The target is gluconokinase from Bacteroidota.

Target sequence: MNVPKIIYVMGVSGSGKSTIGSLLADKLGYPFFDGDHYHPKSNIDKMSKGIPLNDEDRIGWLNTLNELGKEHQQEGAVIVCSALKVKYREILRKDIEQTTTFLFLKGSLEQISNRLSQRKGHFMPKDLLKSQFETLEEPENAVIISIDQTPEEIVSQAIVQLKN

Starting binder sequence: MSKKEKKRKGYKFLLKQLTKGSDLDIAVDYLFKVKKDKELRKKFLDELEKNKEVFEAKKEEYGDFDLDDVFDYFKKN

Predicted complex (target, then binder):
């Protein structure tokens, strides 16, 4: 099988990173990791108090995700992280460039806003979503899949493209 | 539960709802800006009110949460 061992599922909030990442991991037989669960305790403590992370705090967290990728190069891993900036993606792939691919779940502000408005019990402020699109530096060297499909279609298309 | 504890609970609940679809640090940065920017705060609170159904559904799941806890977090600096 010619599928990359380490797959970072990236995109803005509401793009379906966790749903697609989980389904993809199941199909590939890879363990699934949600990057938000890997903040060090110091980051969690800061954020629980409403204090933003500084650059050093974020880099430390991204390094933790990179180490997780390094540890799983043999059996594979699907790791969910928004990874909106080139700088973040370079940290995530450091020293595992040949075994790593980014899977970018691409949707427009309107497509994602419409999906979120249809979900009962979900709250995503429009300005929060908009700020993520303003932050996003779209990857050029990634597998890019439109979210304007069913989850099954997205996963199937992703696997085909990841094999290339 | 004290007023301070209710505000902290409101913040943590809101953060949890936002991070269902965004990075944790991105949600924290946003809420910090909402506290400091009057115009952004007005838009946020208006949108929160329009979506209060989210909090009504979660009240059954979480027990003692209400919308006032969230509003109180942003009404005092």
């Amino acid at each position: 099988m010619n599928v990359p061992k380490i797959i970072y599922v990236m995109g803005v909030s509401g793009s379906g990173k966790s749903t697609i990442g989980s389904l993809l991991a199941d199909k590939l037989g890879y363990p699934f990791f949600d990057g938000d669960h890997y903040h060090p305790k110091s980051n969690i403590d800061k954020m629980s108090k409403g204090i933003p992370l500084n650059d050093e705090d974020r880099i430390g967290w991204l390094n933790t995700l990179n180490e997780l990728g390094k540890e799983h190069q043999q059996e594979g891993a699907v790791i969910v992280c928004s990874a909106l900036k080139v700088k973040y993606r370079e940290i995530l792939r450091k020293d595992i460039e040949q075994t790593t691919t980014f899977l970018f779940l691409k949707g427009s502000l309107e497509q994602i806003s419409n999906r979120l408005s249809q979900r009962k019990g979900h709250f995503m402020p429009k300005d929060l979503l908009k700020s993520q699109f303003e932050t996003l530096e779209e990857p050029e060297n990634a597998v890019i899949i439109s979210i304007d499909q069913t989850p099954e279609e997205i996963v199937s298309q992703a696997i085909v493209q990841l094999k290339n | 539960m004290s007023k301070k504890e209710k505000k902290r609970k409101g913040y943590k609940f809101l953060l949890k709802q936002l991070t269902k679809g965004s990075d944790l640090d991105i949600a924290v940065d946003y809420l910090f800006k909402v506290k400091k920017d009057k115009e952004l705060r007005k838009k946020f609170l208006d949108e929160l009110e329009k979506n209060k159904e989210v909090f009504e559904a979660k009240k059954e799941e979480y027990g003692d949460f209400d919308l006032d806890d969230v509003f109180d977090y942003f009404k005092k600096n």

Nothing here was measured: the structures and all effects on binding are a model's predictions.

## Candidate 1

The binder changes S22M, F32K and V54L were together predicted to diminish binding. In the loop after helix 1, M22 settled against target S13, M124 and L128, which serine had only grazed. K32 in helix 2 and L54 in helix 3 kept their respective contacts with target P52 and G121, while binder D23 lost a hydrogen bond to the backbone of target S82. The contacts did not single out a cause, and the starting sequence remained the best design so far.

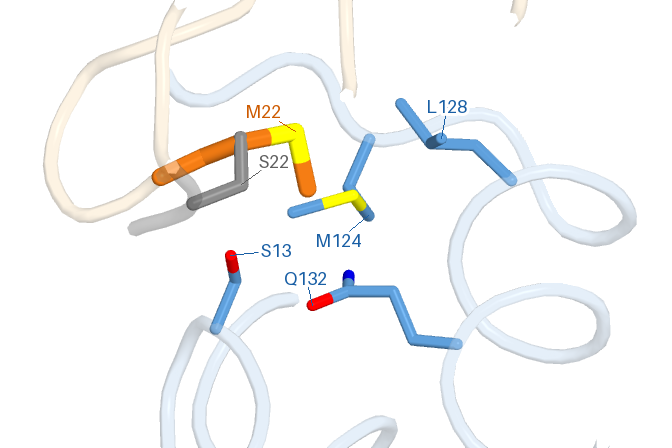
S22M beside target S13, M124, L128 and Q132, with the old side chain gray, the new one orange and target residues blue. These views use one predicted model apiece and draw its polar contacts as dashes; the text follows the consensus of the predictions, so the two can differ.

## Candidate 2

L24Y, at the start of helix 2, left predicted binding about the same. Leucine had rested on target M47 and hydrogen-bonded through its backbone to target D36. Tyrosine touched both, but that bond disappeared, as did nearby bonds to target S13 and S82. The ring apparently fitted without adding anything overall, and it was not kept.

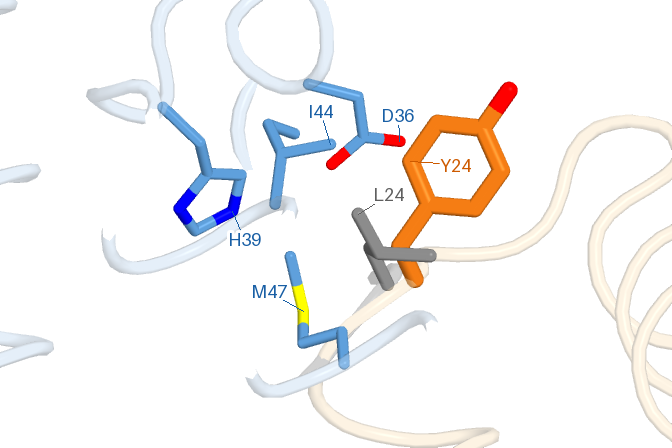
L24Y with target D36, H39, I44 and M47.

## Candidate 3

E47Q in helix 3 made no real difference to predicted binding and was set aside. Glutamine preserved the hydrogen bond to the backbone of target K126 and the contact with P125, while leaning on F123 instead of K126. The negative charge therefore seemed dispensable.

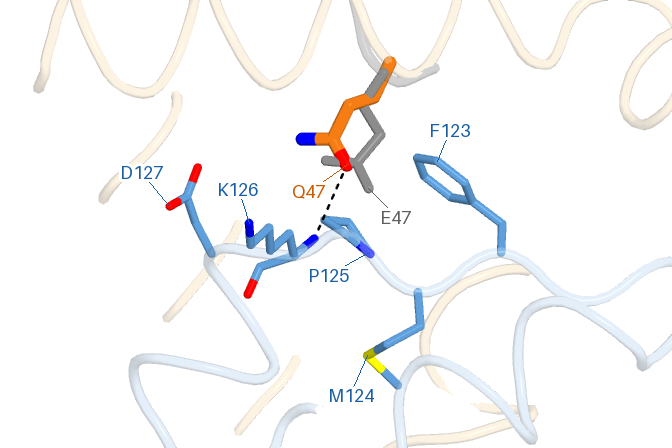
E47Q with target F123, M124, P125, K126 and D127.

## Candidate 4

Combining Y11N, K12E and L48E was predicted to diminish binding sharply. In helix 1, Y11 had lain across target S48 and G50 and hydrogen-bonded to the backbone of M47. The shorter asparagine hardly reached the target, and E12 lost lysine's faint contact with target S48. In helix 3, E48 largely gave up leucine's hold on target F123, plausibly because a carboxylate is a poor partner for a nonpolar ring. Weakening separate patches at once may explain the size of the drop.

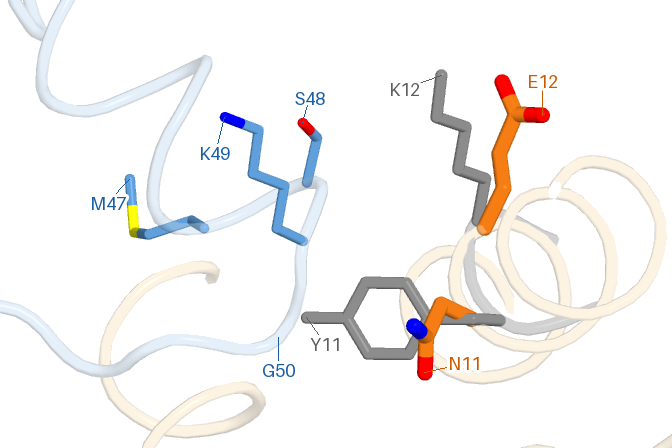
Y11N and K12E with target M47, S48, K49 and G50.

## Candidate 5

With Y73L in helix 4, predicted binding was essentially unchanged. Tyrosine had only brushed target G50, and leucine made no lasting contact, suggesting that this position lay outside the working interface. Y73 stayed.

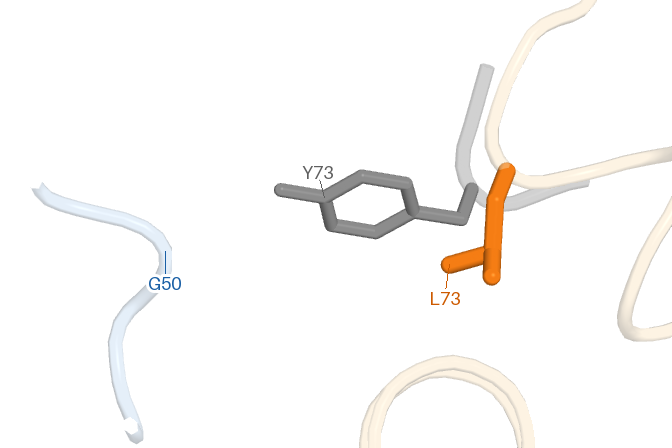
Y73L with target G50.

## Candidate 6

Y11F, L14Y and D29N were jointly predicted to diminish binding. Lacking tyrosine's hydroxyl, F11 lost the hydrogen bond to target M47 and rested only on G50. Also in helix 1, Y14 failed to keep leucine's contact with target F123. In helix 2, neutral N29 touched target P52 but could not replace aspartate's salt bridge with R58. Each change removed something, so this candidate alone could not show which loss mattered.

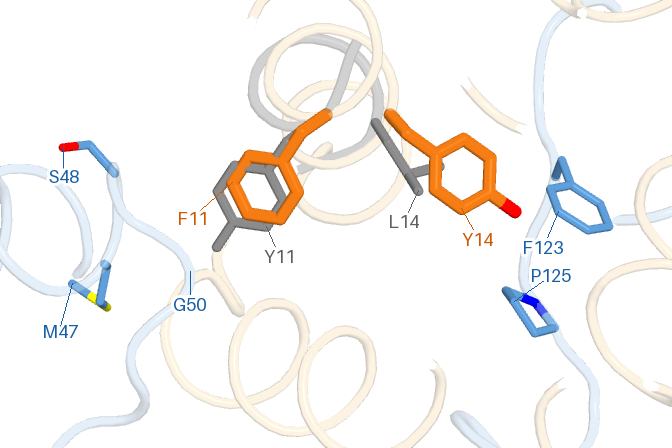
Y11F and L14Y with target M47, S48, G50, F123 and P125.

## Candidate 7

F44I in helix 3 was predicted neither to boost nor to diminish binding appreciably, and it was not retained. Isoleucine covered target F123 and P125 as phenylalanine had. Nearby, binder K43 gained a salt bridge with target D127, while binder E47 lost its hydrogen bond to target K126. Nonpolar bulk seemed sufficient at position 44, even without a ring.

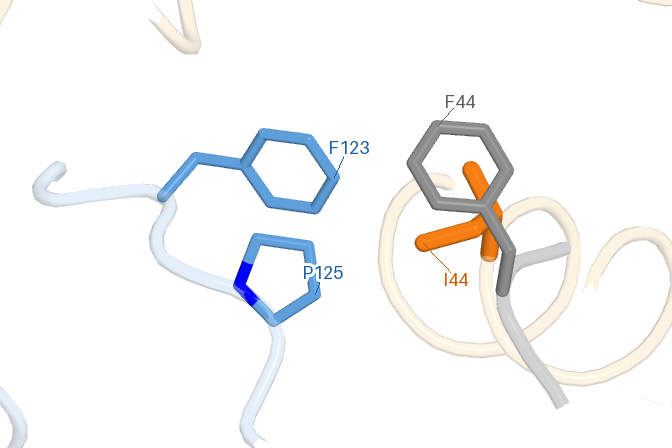
F44I with target F123 and P125.

## Candidate 8

The set Y11L, V28Y, D29Y and K43P was predicted to diminish binding greatly. The binder could no longer be placed reliably, so its new contacts were unknown. Previously, Y11 and helix 2's V28 had met target M47 and G50, D29 had paired with target R58, and K43 had just reached target D127. Tyrosine may have been too bulky for valine's space, and proline, which lacks a backbone NH, may have disrupted helix 3.

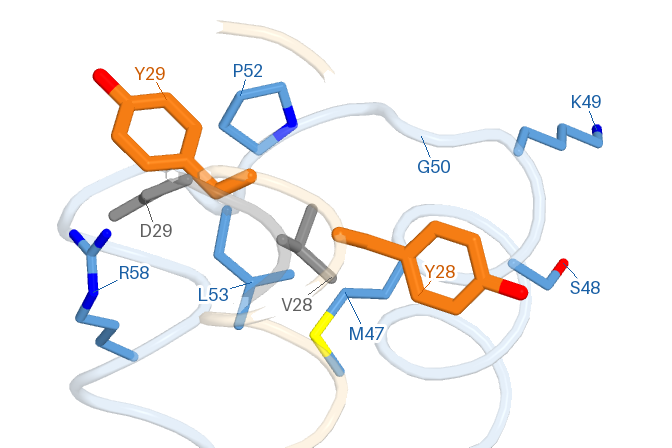
V28Y and D29Y, laid onto the earlier design's pose, with target M47, S48, K49, G50, P52, L53 and R58.

## Candidate 9

A large drop in predicted binding followed L18Y, T19K and F44K. Again, no trustworthy arrangement of the complex emerged. In helix 1, T19 had made no lasting target contact, but L18 had nestled against target F123, P125 and L128, with F44 also covering F123 and P125. A larger ring and a charged lysine probably suited this shared hydrophobic patch poorly, although their effects could not be separated.

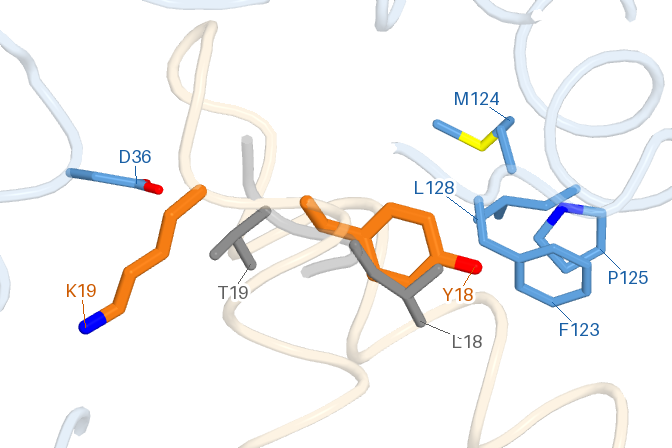
L18Y and T19K with target D36, F123, M124, P125 and L128.

## Candidate 10

On its own, D29N left predicted binding roughly level, and it was not adopted. The salt bridge with target R58 gave way to glancing contacts with P52 and R58. Binder D25 also paired with that arginine, which may have made the second bridge expendable. In hindsight, this pointed toward Y11F, L14Y or the combination as the source of candidate 6's decline.

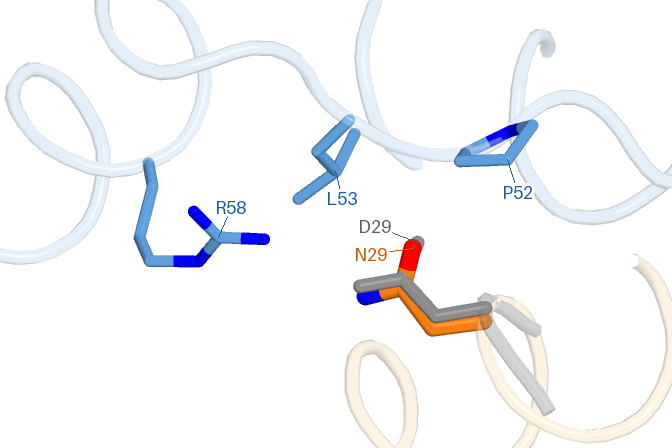
D29N with target P52, L53 and R58.

## Candidate 11

D23P, in the loop before helix 2, was predicted to boost binding. Aspartate had hydrogen-bonded to both the side chain and backbone of target S82, but it also sat near the like-charged target D36. Proline only skimmed target S13, D36 and S82. Removing the repulsion probably outweighed the lost bonds, and proline may also have stiffened the loop. This candidate became the best design so far.

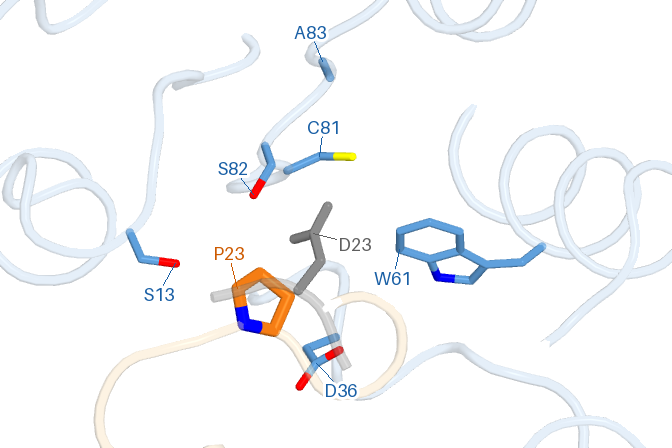
D23P with target S13, D36, W61, C81, S82 and A83.

## Candidate 12

Added to that design, K12N, G21T and D69N were predicted to boost binding further. At the end of helix 1, threonine exchanged glycine's backbone hydrogen bond to target S13 for packing against H122. N12 came just within reach of target S48, while position 69 in helix 4 had no stable target contact before or after. G21T was the most visible change at the interface, but it was not tested alone. All three were carried forward with D23P.

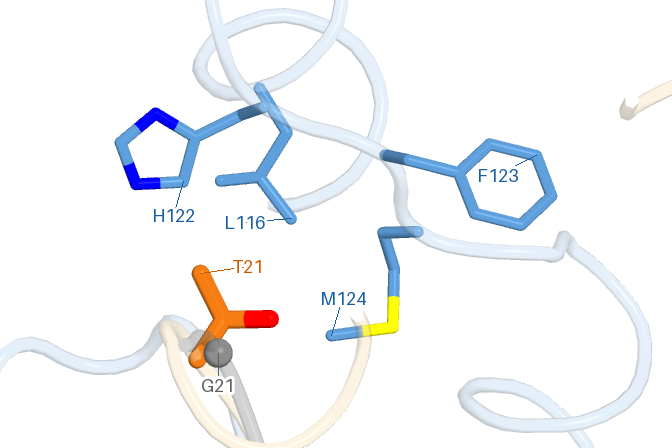
G21T with target L116, H122, F123 and M124.

## Candidate 13

Predicted binding hardly moved with E47D, so glutamate stayed. The shorter side chain drew back from target F123 and P125 and lost the hydrogen bond to the backbone of K126. The salt bridge between binder K43 and target D127 also vanished. As with E47Q, the result suggested that little depended on this side chain.

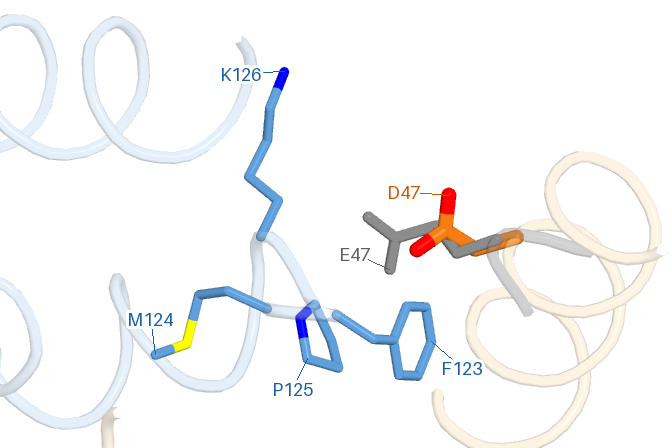
E47D with target F123, M124, P125 and K126.

## Candidate 14

Compared with the best design so far, T21W, L40F and L48E were predicted to diminish binding. Where threonine had touched only target H122, tryptophan also spread over S13, L116, M124, P125 and L128, with hydrogen bonds to the backbones of G14 and F123. In helix 3, F40 kept leucine's contact with target D127, but E48 lost target F123. That loss echoed candidate 4 and may have been responsible, though tryptophan could also have crowded the site. A wider footprint did not guarantee a better prediction.

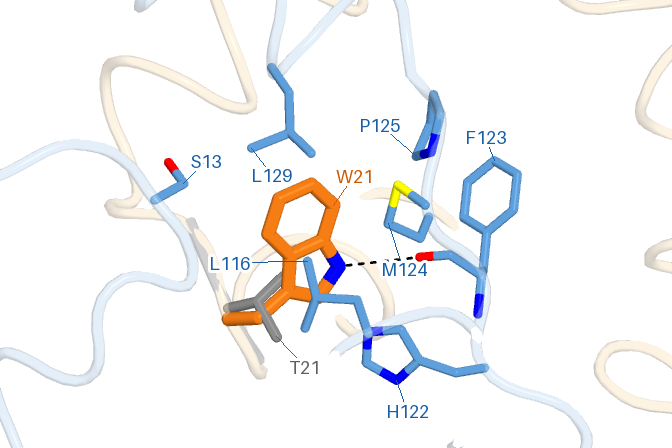
T21W with target S13, L116, H122, F123, M124, P125 and L129.

## Candidate 15

The next candidate carried Y11H, K20E and F55Y, and it was predicted to diminish binding. H11 touched target S48 and hydrogen-bonded to its backbone, but lost tyrosine's reach to M47 and G50. In helix 3, Y55 slipped almost clear of target F123, on which phenylalanine had rested. Position 20 in helix 1 stayed marginal, grazing target H122 instead of G121. Poorer coverage at position 11, position 55 or both was a plausible cause.

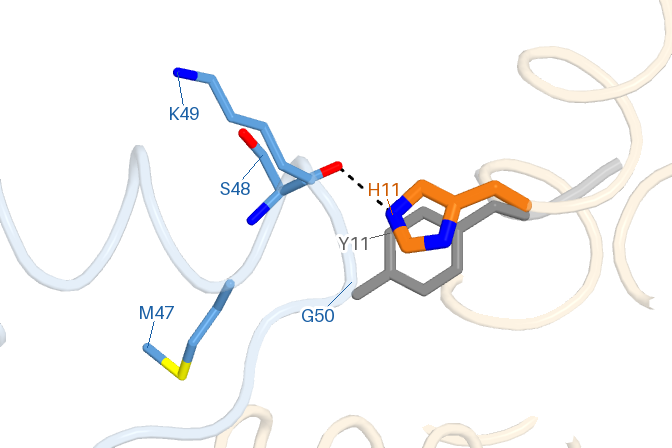
Y11H with target M47, S48, K49 and G50.

## Candidate 16

Together, S22V, L24P, E39K and F44Y were predicted to boost binding. V22 traded serine's hydrogen bond to target S13 for nonpolar contact with M124 and L128. P24 lost the backbone bond to target D36 but lay against D36 and M47, in the first turn of a helix, where proline is usually well tolerated. Y44 still covered target F123 and P125, and position 39 in helix 3 still made no lasting target contact. Binder Q17 also gained a hydrogen bond to the backbone of target F123.

A snugger, stiffer loop could explain the gain, but M22 had reached the same nonpolar residues in candidate 1, so that contact alone was no guarantee. All four changes joined the best design so far.

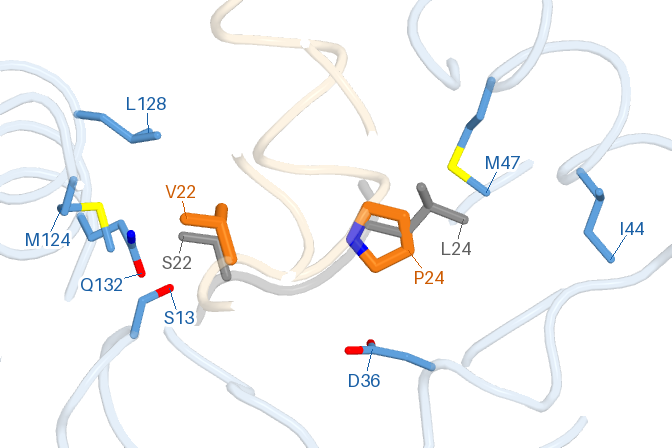
S22V and L24P with target S13, D36, I44, M47, M124, L128 and Q132.

## Candidate 17

Q17F, F32Y, Y44P and F55W were predicted to diminish binding substantially. In helix 1, F17 still touched target F123 but could not form glutamine's hydrogen bond. Y32 stayed on target P52, and W55 extended from target F123 onto G121 and H122. P44 kept target F123 but lost P125, and binder L40 came away from target D127. Proline within helix 3, also present in candidate 8, may have distorted the helix, although no variant isolated it.

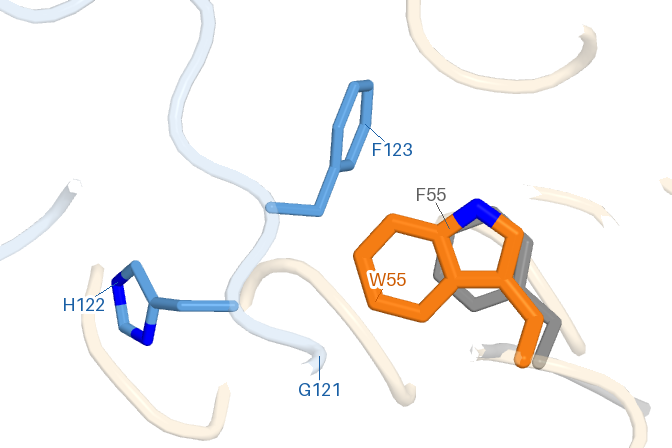
F55W with target G121, H122 and F123.

## What the predictions favor

Candidate 16 was the best design overall, with a confidently modelled interface and far better predicted binding than the start. It carried K12N, G21T, S22V, D23P, L24P, E39K, F44Y and D69N.

Final binder sequence: MSKKEKKRKGYNFLLKQLTKTVPPDIAVDYLFKVKKDKKLRKKYLDELEKNKEVFEAKKEEYGDFDLDNVFDYFKKN

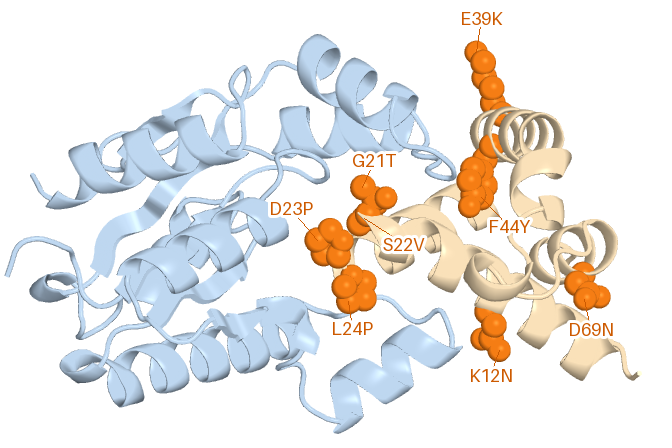
The final complex, with the target pale blue, the binder pale orange and side chains that differ from the start shown as orange spheres.

The predictions favored nonpolar cover over target F123, M124, P125 and L128, supplied by binder L18, V22, Y30, Y44, L48 and F55, with Q17 hydrogen-bonding to the backbone of F123. Position 44 accepted phenylalanine or isoleucine, and tyrosine in combination. Along target M47 to P52, they favored Y11, whose ring and hydroxyl provided both packing and backbone hydrogen bonds, supported by compact V28 and by F32. Every candidate that replaced Y11 fared worse, though each had other changes too.

Around the binder's first loop, the predictions favored small or medium uncharged residues: T21, V22, P23 and P24. Replacing the aspartate at position 23, near target D36, was the only gain traced to a single change. Binder D25 and D29 paired with target R58, although the charge at 29 appeared optional, and positions 47 and 73 tolerated the substitutions tried.

On the weaker evidence of combined changes, the predictions argued against charged residues at 44 or 48, proline within helix 3, and large aromatic replacements at 14, 18, 21 or 28.